Side-chain substitutions in a minibinder against nucleoside diphosphate kinase

The binder covers a varied surface on nucleoside diphosphate kinase from Methanocorpusculum labreanum. On one side lies a largely helical patch that presents proline, methionine and aromatic side chains. Beside it runs a loop with an exposed isoleucine and accessible backbone groups, and a cluster of polar and charged residues completes the site. The binder has 71 residues and three helices. All structures and binding effects described here are computational predictions, with no measurement behind them.

Target sequence: MERTFVMIKPDGVQRGLVGEILSRFENKGFKIVAGKFGVLAESIVDKHYEEHLAKPFYPGMKAYITSGPVFRFVLEGDNVVATVRKMNGATNPTEANPGTIRGDYALSIGKNVIHAADSPESAAREIGIHFTPAELVSYTKIDESELYE

Starting binder sequence: SERERVDAVVARVFAEQFKLAFFYPDPDPYADQRAAERARQIARRLLGEQYADRIDALVDQYFKEYQRIMQ

Predicted structure:
Amino acid sequence: MERTFVMIKPDGVQRGLVGEILSRFENKGFKIVAGKFGVLAESIVDKHYEEHLAKPFYPGMKAYITSGPVFRFVLEGDNVVATVRKMNGATNPTEANPGTIRGDYALSIGKNVIHAADSPESAAREIGIHFTPAELVSYTKIDESELYE
Amino acid sequence: SERERVDAVVARVFAEQFKLAFFYPDPDPYADQRAAERARQIARRLLGEQYADRIDALVDQYFKEYQRIMQ
Repeated sequence: MERTFVMIKPDGVQRGLVGEILSRFENKGFKIVAGKFGVLAESIVDKHYEEHLAKPFYPGMKAYITSGPVFRFVLEGDNVVATVRKMNGATNPTEANPGTIRGDYALSIGKNVIHAADSPESAAREIGIHFTPAELVSYTKIDESELYE
Repeated sequence: SERERVDAVVARVFAEQFKLAFFYPDPDPYADQRAAERARQIARRLLGEQYADRIDALVDQYFKEYQRIMQ
């Protein structure tokens, strides 16, 4: 079963959106298999954004993403990588459709609430950066027979 | 080289304007676009209009890359 990495950014946490966002993914039928709350270590941020360290926007973005607590979690389900990104909406909230997380709750790119991995390859990499294997939980939800054929 | 100097100035100005936008947010949904536009204007003033095409290309490239990583 496919897994993806999701992070509710400091603005999403401060605006009290964690429960609302988790509810959307659970209502979709995705299984939470890991989650943790805290302020990101700078070394983790540098590793996550490793290919962008020299970019001129990186210092400001790093300072933002470490400015307060985030909620990181891993979702499991069929096509979860693409589906979660569709549920998040366009990166620029002015282009995000109503009904998406960013379309409903965000106003600017710099405060766009949520991050999700952009491919299965990126998802595997980001999960490995943010979670140990022991932090990933394997279990069967009682309703899986009602979600998949 | 002169191209390297121009590129370094544009990168520095862009970095400064974007840092301000992250920490002193205007509630305007176009704040990031305005930060990029300020960087363009400041870089043009520092380097001169003879570099306008290069400045514009770099600012546009950086903003596009920024949008991509904010996903």

At the start, the binder's first helix lies along the target patch from P56 to Y64. Binder D32, in the second helix, hydrogen-bonds to the backbone of target G110. The third helix spans target F57 and I109, and the end of the chain reaches target K9, N112, H115 and D118. Each variant is compared with the parent sequence, meaning the best design so far. Residues belong to the binder unless they are marked as the target's.

The first variant is F22→L, in the first helix, where the phenylalanine rests against target G60, M61 and Y64. Predicted binding is essentially unchanged, so the parent sequence stays. Leucine keeps target G60 and Y64 but loses M61, while A11 comes into contact with target P56. A smaller hydrophobic side chain appears to be enough here.

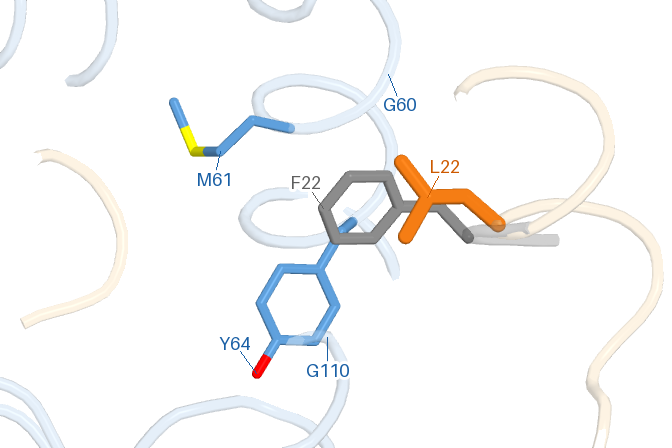
F22→L beside target G60, M61, Y64 and G110, with the old side chain in gray, the new one in orange and target residues in blue. Throughout, dashed lines are the polar contacts of just the one model drawn; the text goes by what most predictions agree on, which may be fewer bonds.

E65→V, Q67→S and Q71→A together alter the third helix and the chain end. E65 touches target F57 and forms a salt bridge with target K55, Q67 lies against target I109, and Q71 hydrogen-bonds to target H115 and D118. The modelled interaction holds steady, and none of these is kept. The salt bridge and the old terminal bonds disappear, but A71 meets target T91 and bonds through its backbone to target R102 and A116. The losses and gains may cancel.

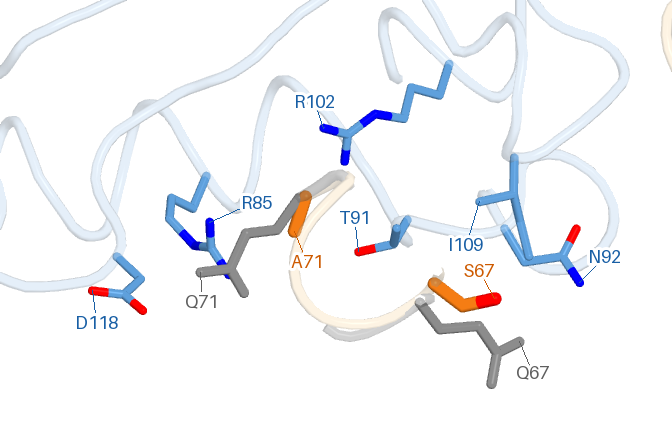
Q71→A and Q67→S with target R85, T91, N92, R102, I109 and D118.

I69→A shortens a third-helix side chain that sits against target H52, F57 and M61. This is predicted to boost binding, and A69 enters the parent sequence. Alanine touches the same residues, so the contacts alone do not explain the gain. Possibly a methyl group fits this spot more comfortably than a branched side chain, and alanine also tends to favor helices.

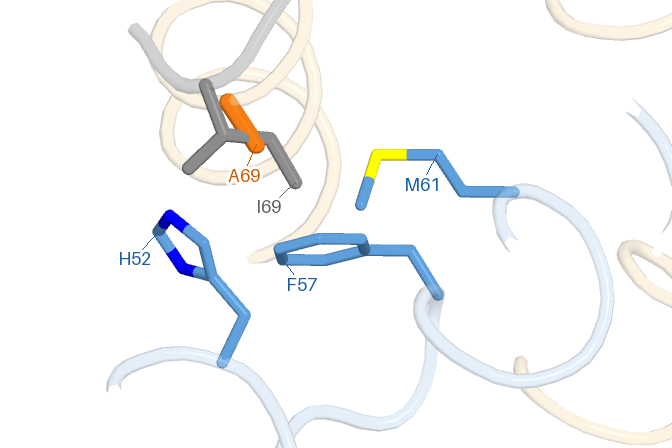
I69→A with target H52, F57 and M61.

In the first helix, F18→M replaces a ring that touches target F57 in the current parent sequence. The modelled interaction gets stronger, and the substitution is carried forward. Methionine makes no lasting target contact, yet A11 now reaches target P56, the F22 backbone bonds to target K111, and D32 bonds to the backbone of target I109. The flexible side chain may let these other residues settle closer to the target.

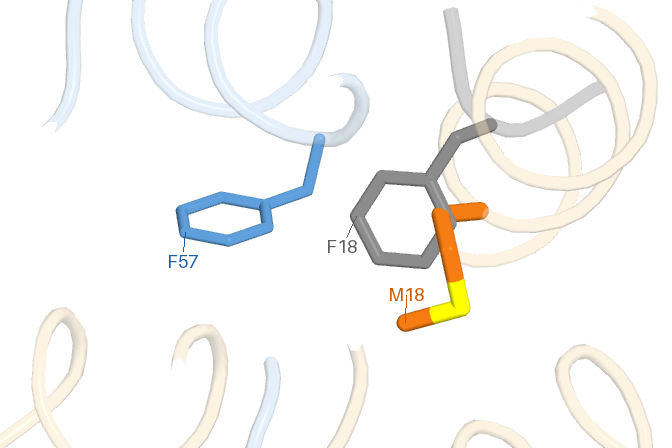
F18→M with target F57.

F22→L returns, paired with Q67→V. By now F22 touches target G60, M61, Y64 and G110, while Q67 still leans on target I109. The pair strengthens the modelled interaction, and both join the parent sequence. L22 retains target Y64, G110 and the backbone bond to K111, and V67 reaches target T91 as well as I109. R68 gains a salt bridge with target D118, although F14 leaves target P56. Valine plausibly suits the nonpolar isoleucine beside it. However, it is never tested alone, and F22→L was neutral in a different background, so the gain belongs to the pair.

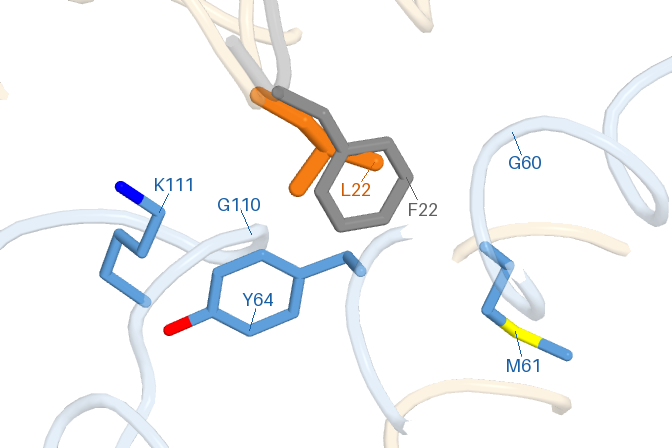
F22→L with target G60, M61, Y64, G110 and K111.

D56→N removes a negative charge from a third-helix position with no stable contact to the target. It makes no appreciable difference to predicted binding, and D56 remains. Asparagine does not engage the target either, which probably explains the indifference.

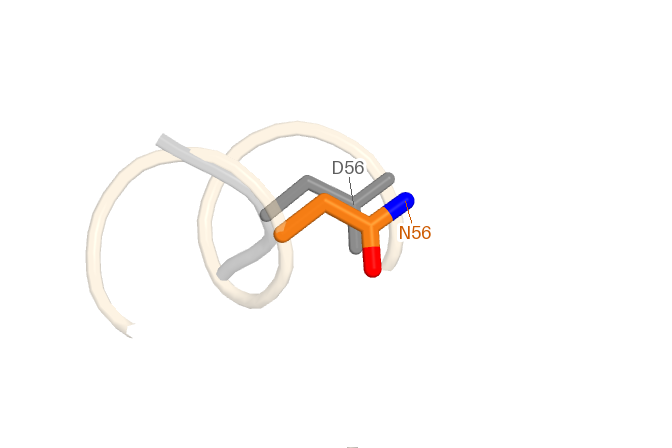
D56→N, with no target residue near enough to be shown.

D32→L puts a hydrocarbon side chain of similar size in place of the aspartate that bonds to the backbone of target I109 and G110. The modelled interaction gets much weaker, and the parent sequence keeps aspartate. Leucine still touches target I109, but its side chain cannot hydrogen-bond. The bond from L22 to target K111 and the contact of K19 with target G60 also go. A carboxylate is a good partner for backbone NH groups, and this one seems to hold the binder against the loop.

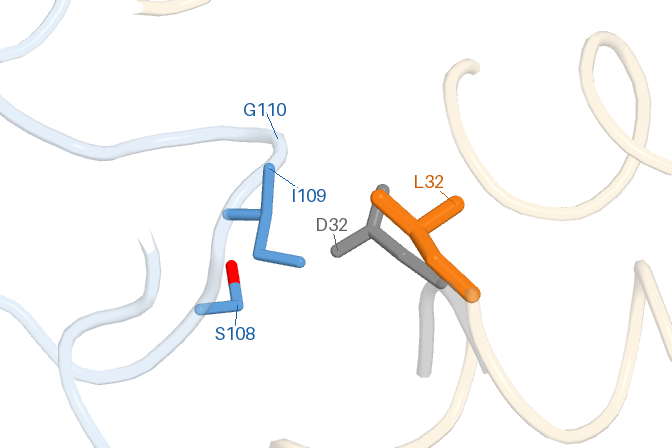
D32→L with target S108, I109 and G110.

Y62→R exchanges a third-helix tyrosine, which lies on target P56, for a long, positively charged residue. The substitution is predicted to diminish binding and is set aside. Arginine also reaches target P56, so no missing contact accounts for the result. Aromatic rings often stack well on proline, and a flexible chain may be a poor stand-in.

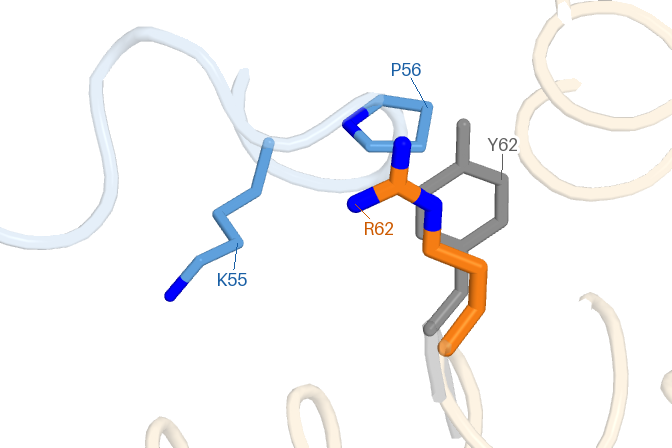
Y62→R with target K55 and P56.

With K19→Q, a first-helix lysine that touches target G60 becomes a neutral amide. Computed binding stays about level, and K19 is retained. Glutamine preserves the contact, although L22 slips off target Y64. The positive charge does not seem to matter much here.

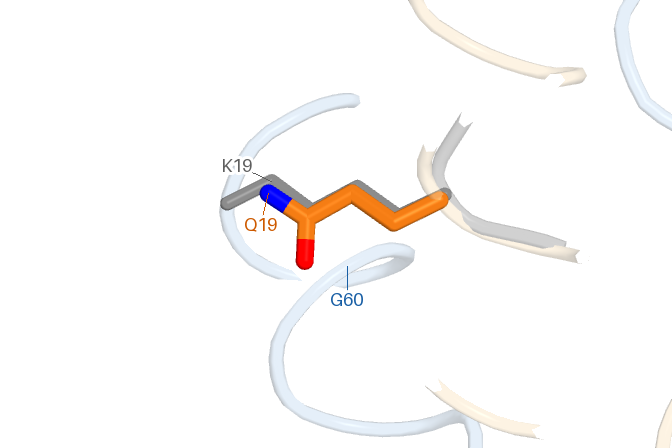
K19→Q with target G60.

The next variant, D32→F, introduces an aromatic ring where aspartate bonds to the backbone of target I109 and G110. Predicted binding falls sharply, leaving the parent sequence as it is. The ring spreads across target S108, I109 and G110, but the aspartate's hydrogen bonds are gone, as is the bond from L22 to target K111. Covering more of this loop apparently cannot make up for leaving its polar groups without a partner.

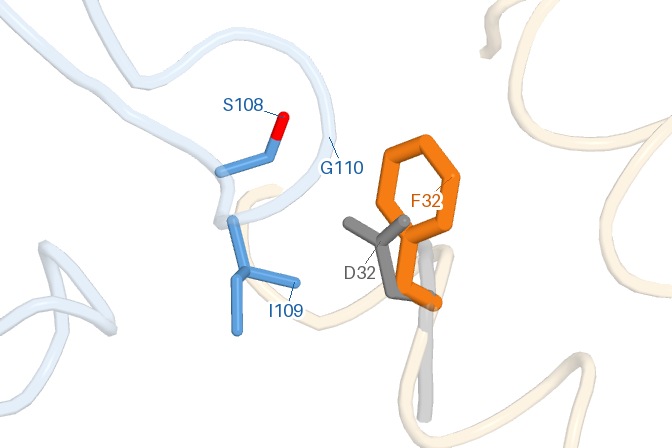
D32→F with target S108, I109 and G110.

Y24→S falls in the loop after the first helix, where the tyrosine has no persistent contact with the target. Here the modelled interaction gets stronger, so S24 becomes part of the parent sequence. The residue now hydrogen-bonds to target K111 through its backbone. Since the serine hydroxyl is not the group involved, the likely benefit is that a small side chain lets the binder's loop take up a more suitable position.

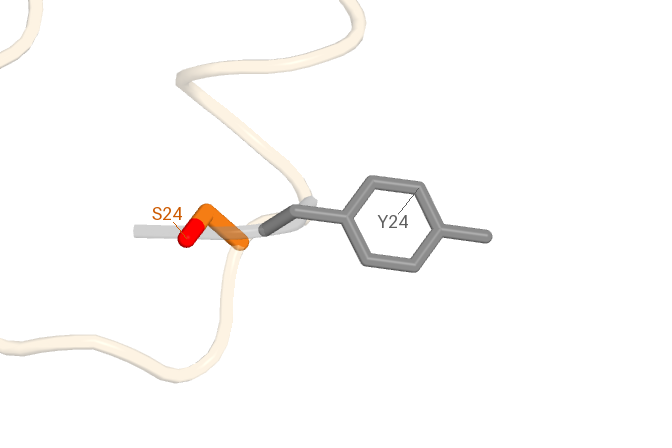
Y24→S, shown without any target residues.

F63→V trims a third-helix ring that rests on target I109. It is predicted to diminish binding and is not adopted. Valine falls short of the target, V67 also loses target I109, and Y30 leaves target T94, while P29 picks up target L107. The phenylalanine probably helps to build a hydrophobic cradle around the target's isoleucine.

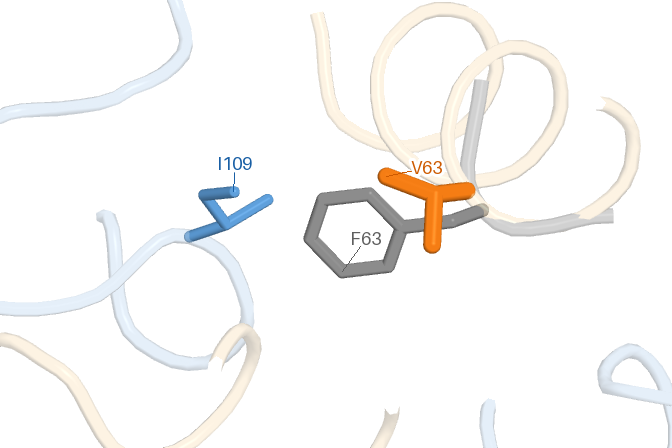
F63→V with target I109.

Another variant combines A15→L, F23→L and D32→L. In the first helix, A15 touches target P56 and F23 covers target A63 and Y64, while D32 makes its bonds to the target loop. The modelled interaction is far weaker, and all three substitutions are dropped. L15 extends to target P59, L23 loses its hold on the target, and L32 merely lies against target I109. D32→L alone caused a large predicted loss and could account for this one, so the other two cannot be judged separately.

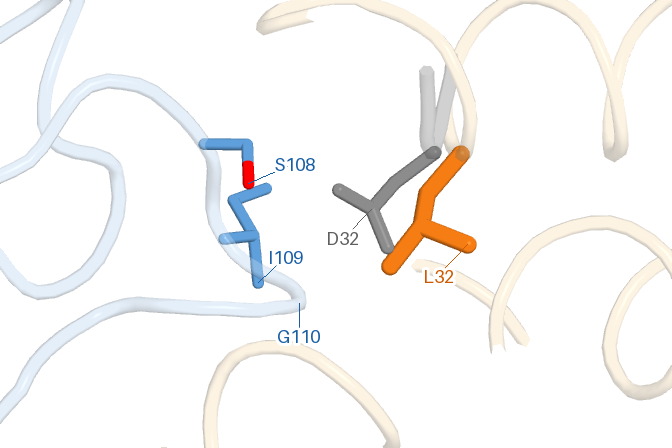
D32→L in the combined variant, with target S108, I109 and G110.

F14→W enlarges a first-helix ring that meets target F57. The substitution is predicted to diminish binding greatly, and F14 stays. Tryptophan touches both target P56 and F57, while farther away P29 gains target L107 and Y30 loses target T94. These contacts do not explain so large a loss, though the bulkier ring may shift how the binder sits.

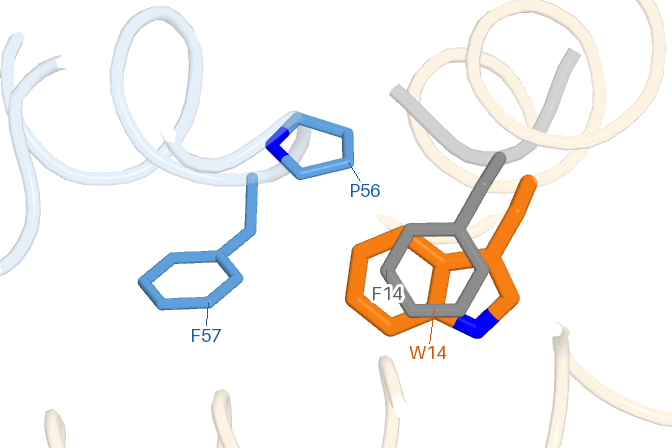
F14→W with target P56 and F57.

D32→V places a compact, branched side chain where aspartate bonds to the backbone of target I109 and G110. The result is a much weaker modelled interaction, and the variant is discarded. Valine keeps only a nonpolar contact with target I109, and S24 loses its bond to target K111. Hydrophobic residues of three sizes now fare alike, which points to the missing hydrogen bonds as the likely cause.

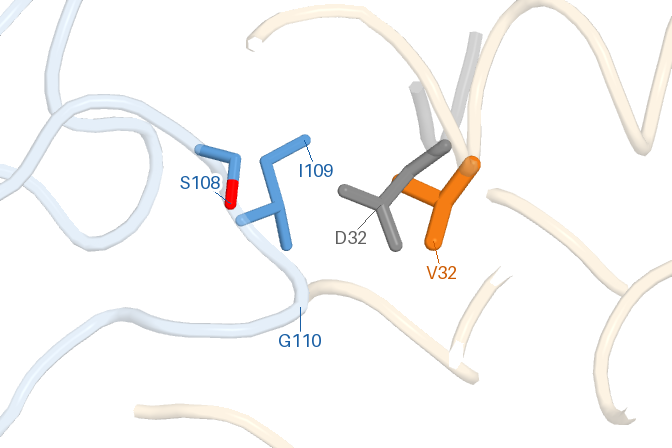
D32→V with target S108, I109 and G110.

A11→I, V67→L and Q71→N come as a set. A11, in the first helix, touches target P56, V67 sits on target T91 and I109, and Q71 bonds to target R102 and D118. Predicted binding hardly moves, and the parent sequence is unchanged. The larger side chains at 11 and 67 find no new partners, while N71 keeps target R102 and trades D118 for H115. These positions seem to tolerate some variation, although opposing effects could be hidden in the combination.

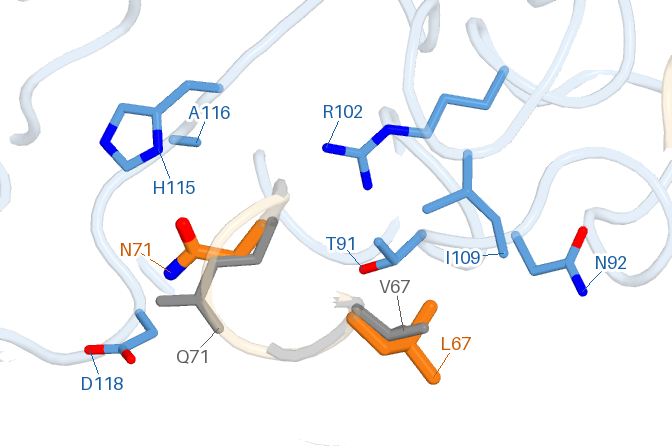
Q71→N and V67→L with target T91, N92, R102, I109, H115, A116 and D118.

M70→Y changes the end of the third helix, where methionine nestles against target M61, I109 and G110 and bonds through its backbone to target K9 and N112. The modelled interaction weakens greatly, so methionine is kept. Tyrosine has the same partners, but S24 loses its bond to target K111 and V67 parts from target I109. A rigid ring may fit here only by pushing other parts of the binder out of place.

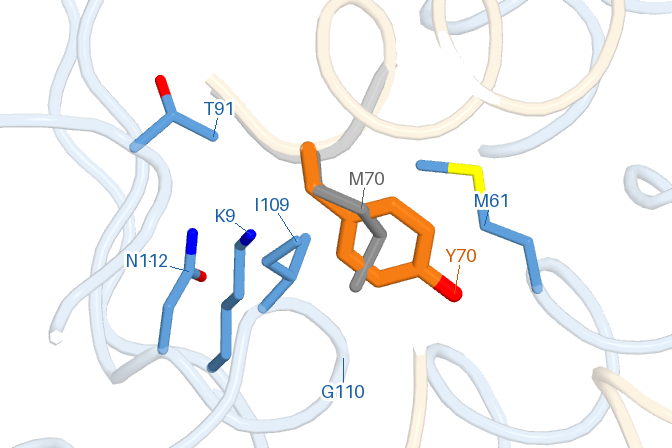
M70→Y with target K9, M61, T91, I109, G110 and N112.

F63→W brings a larger ring to the position where phenylalanine meets target I109. Binding is predicted to diminish, and F63 remains. Tryptophan still touches target I109, but V67 no longer does. Valine at 63 had the same effect on V67, suggesting that phenylalanine is about the size that lets both positions share the isoleucine.

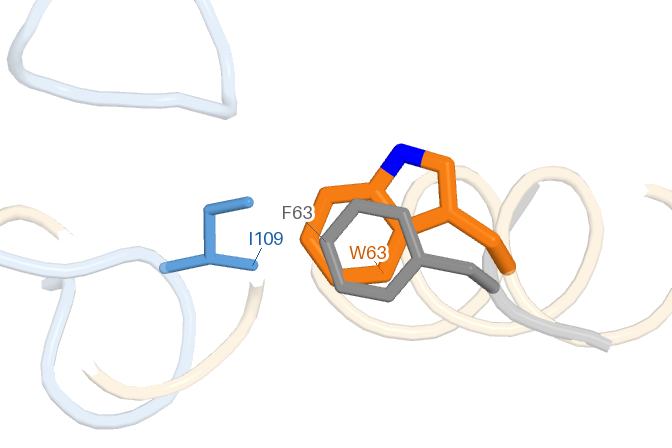
F63→W with target I109.

A15→G, Q33→E and Q71→H alter three separate regions. A15 rests on target P56, Q33 in the second helix only grazes target N92 and I109, and Q71 bonds to target R102 and D118. Together the substitutions are predicted to boost binding, and all are kept. G15 just brushes target P56 and F57, while F14 regains target P56. E33 hydrogen-bonds to target N92. H71 keeps the backbone bond to target R102 and lies against target H115 and D118, without the hydrogen bond to D118. The new bond, the terminal ring or the extra room near the proline could each contribute, but no variant separates them.

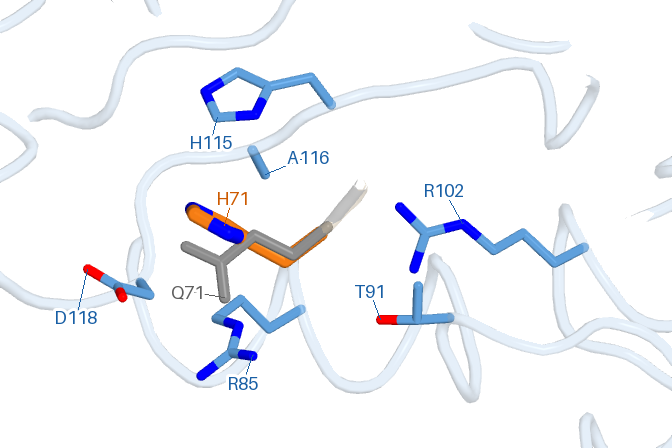
Q71→H with target R85, T91, R102, H115, A116 and D118.

This variant is the best of the series. It carries A15→G, F18→M, F22→L, Y24→S, Q33→E, Q67→V, I69→A and Q71→H. Its modelled interaction is much stronger than that of the starting binder, and its interface is predicted with confidence.

Final binder sequence: SERERVDAVVARVFGEQMKLALFSPDPDPYADERAAERARQIARRLLGEQYADRIDALVDQYFKEYVRAMH

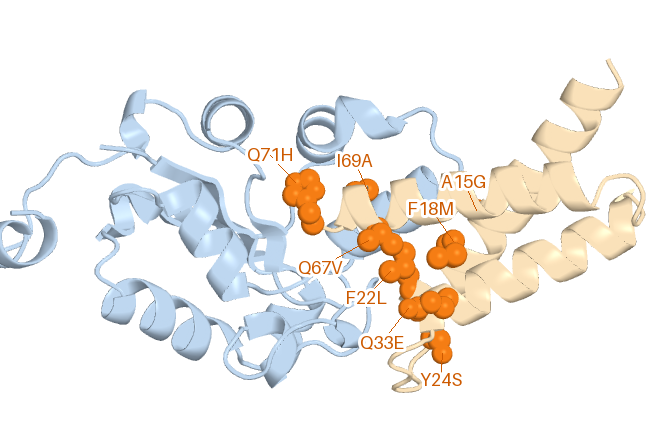
The whole final complex, with the target in pale blue, the binder in pale orange and the side chains that differ from the start as orange spheres.

Against this target, the predictions favor a binder that satisfies the backbone of the loop around target I109 while enclosing that isoleucine's side chain. Aspartate at 32 is the clearest preference, and hydrophobic replacements should be avoided. F63, V67 and the flexible M70 supply the nonpolar surroundings. Backbone bonds from L22 and a small residue at 24 add a hold on target K111, and E33 offers a polar partner to target N92.

On the target's helical patch, the predictions favor phenylalanine at 14 and tyrosine at 62 around target P56, along with alanine at 69 and methionine at 18. Position 22 accepts leucine or phenylalanine. The chain end bonds to the target's polar cluster largely through its backbone and appears to allow several side chains at 71, while charge at 19 and 56 matters little. The other changes to avoid are tryptophan at 14 or 63, valine at 63, arginine at 62 and tyrosine at 70. Most of these still touch the target, yet all weaken predicted binding, so a side chain should also be judged by how well it fits and what it does to the rest of the interface.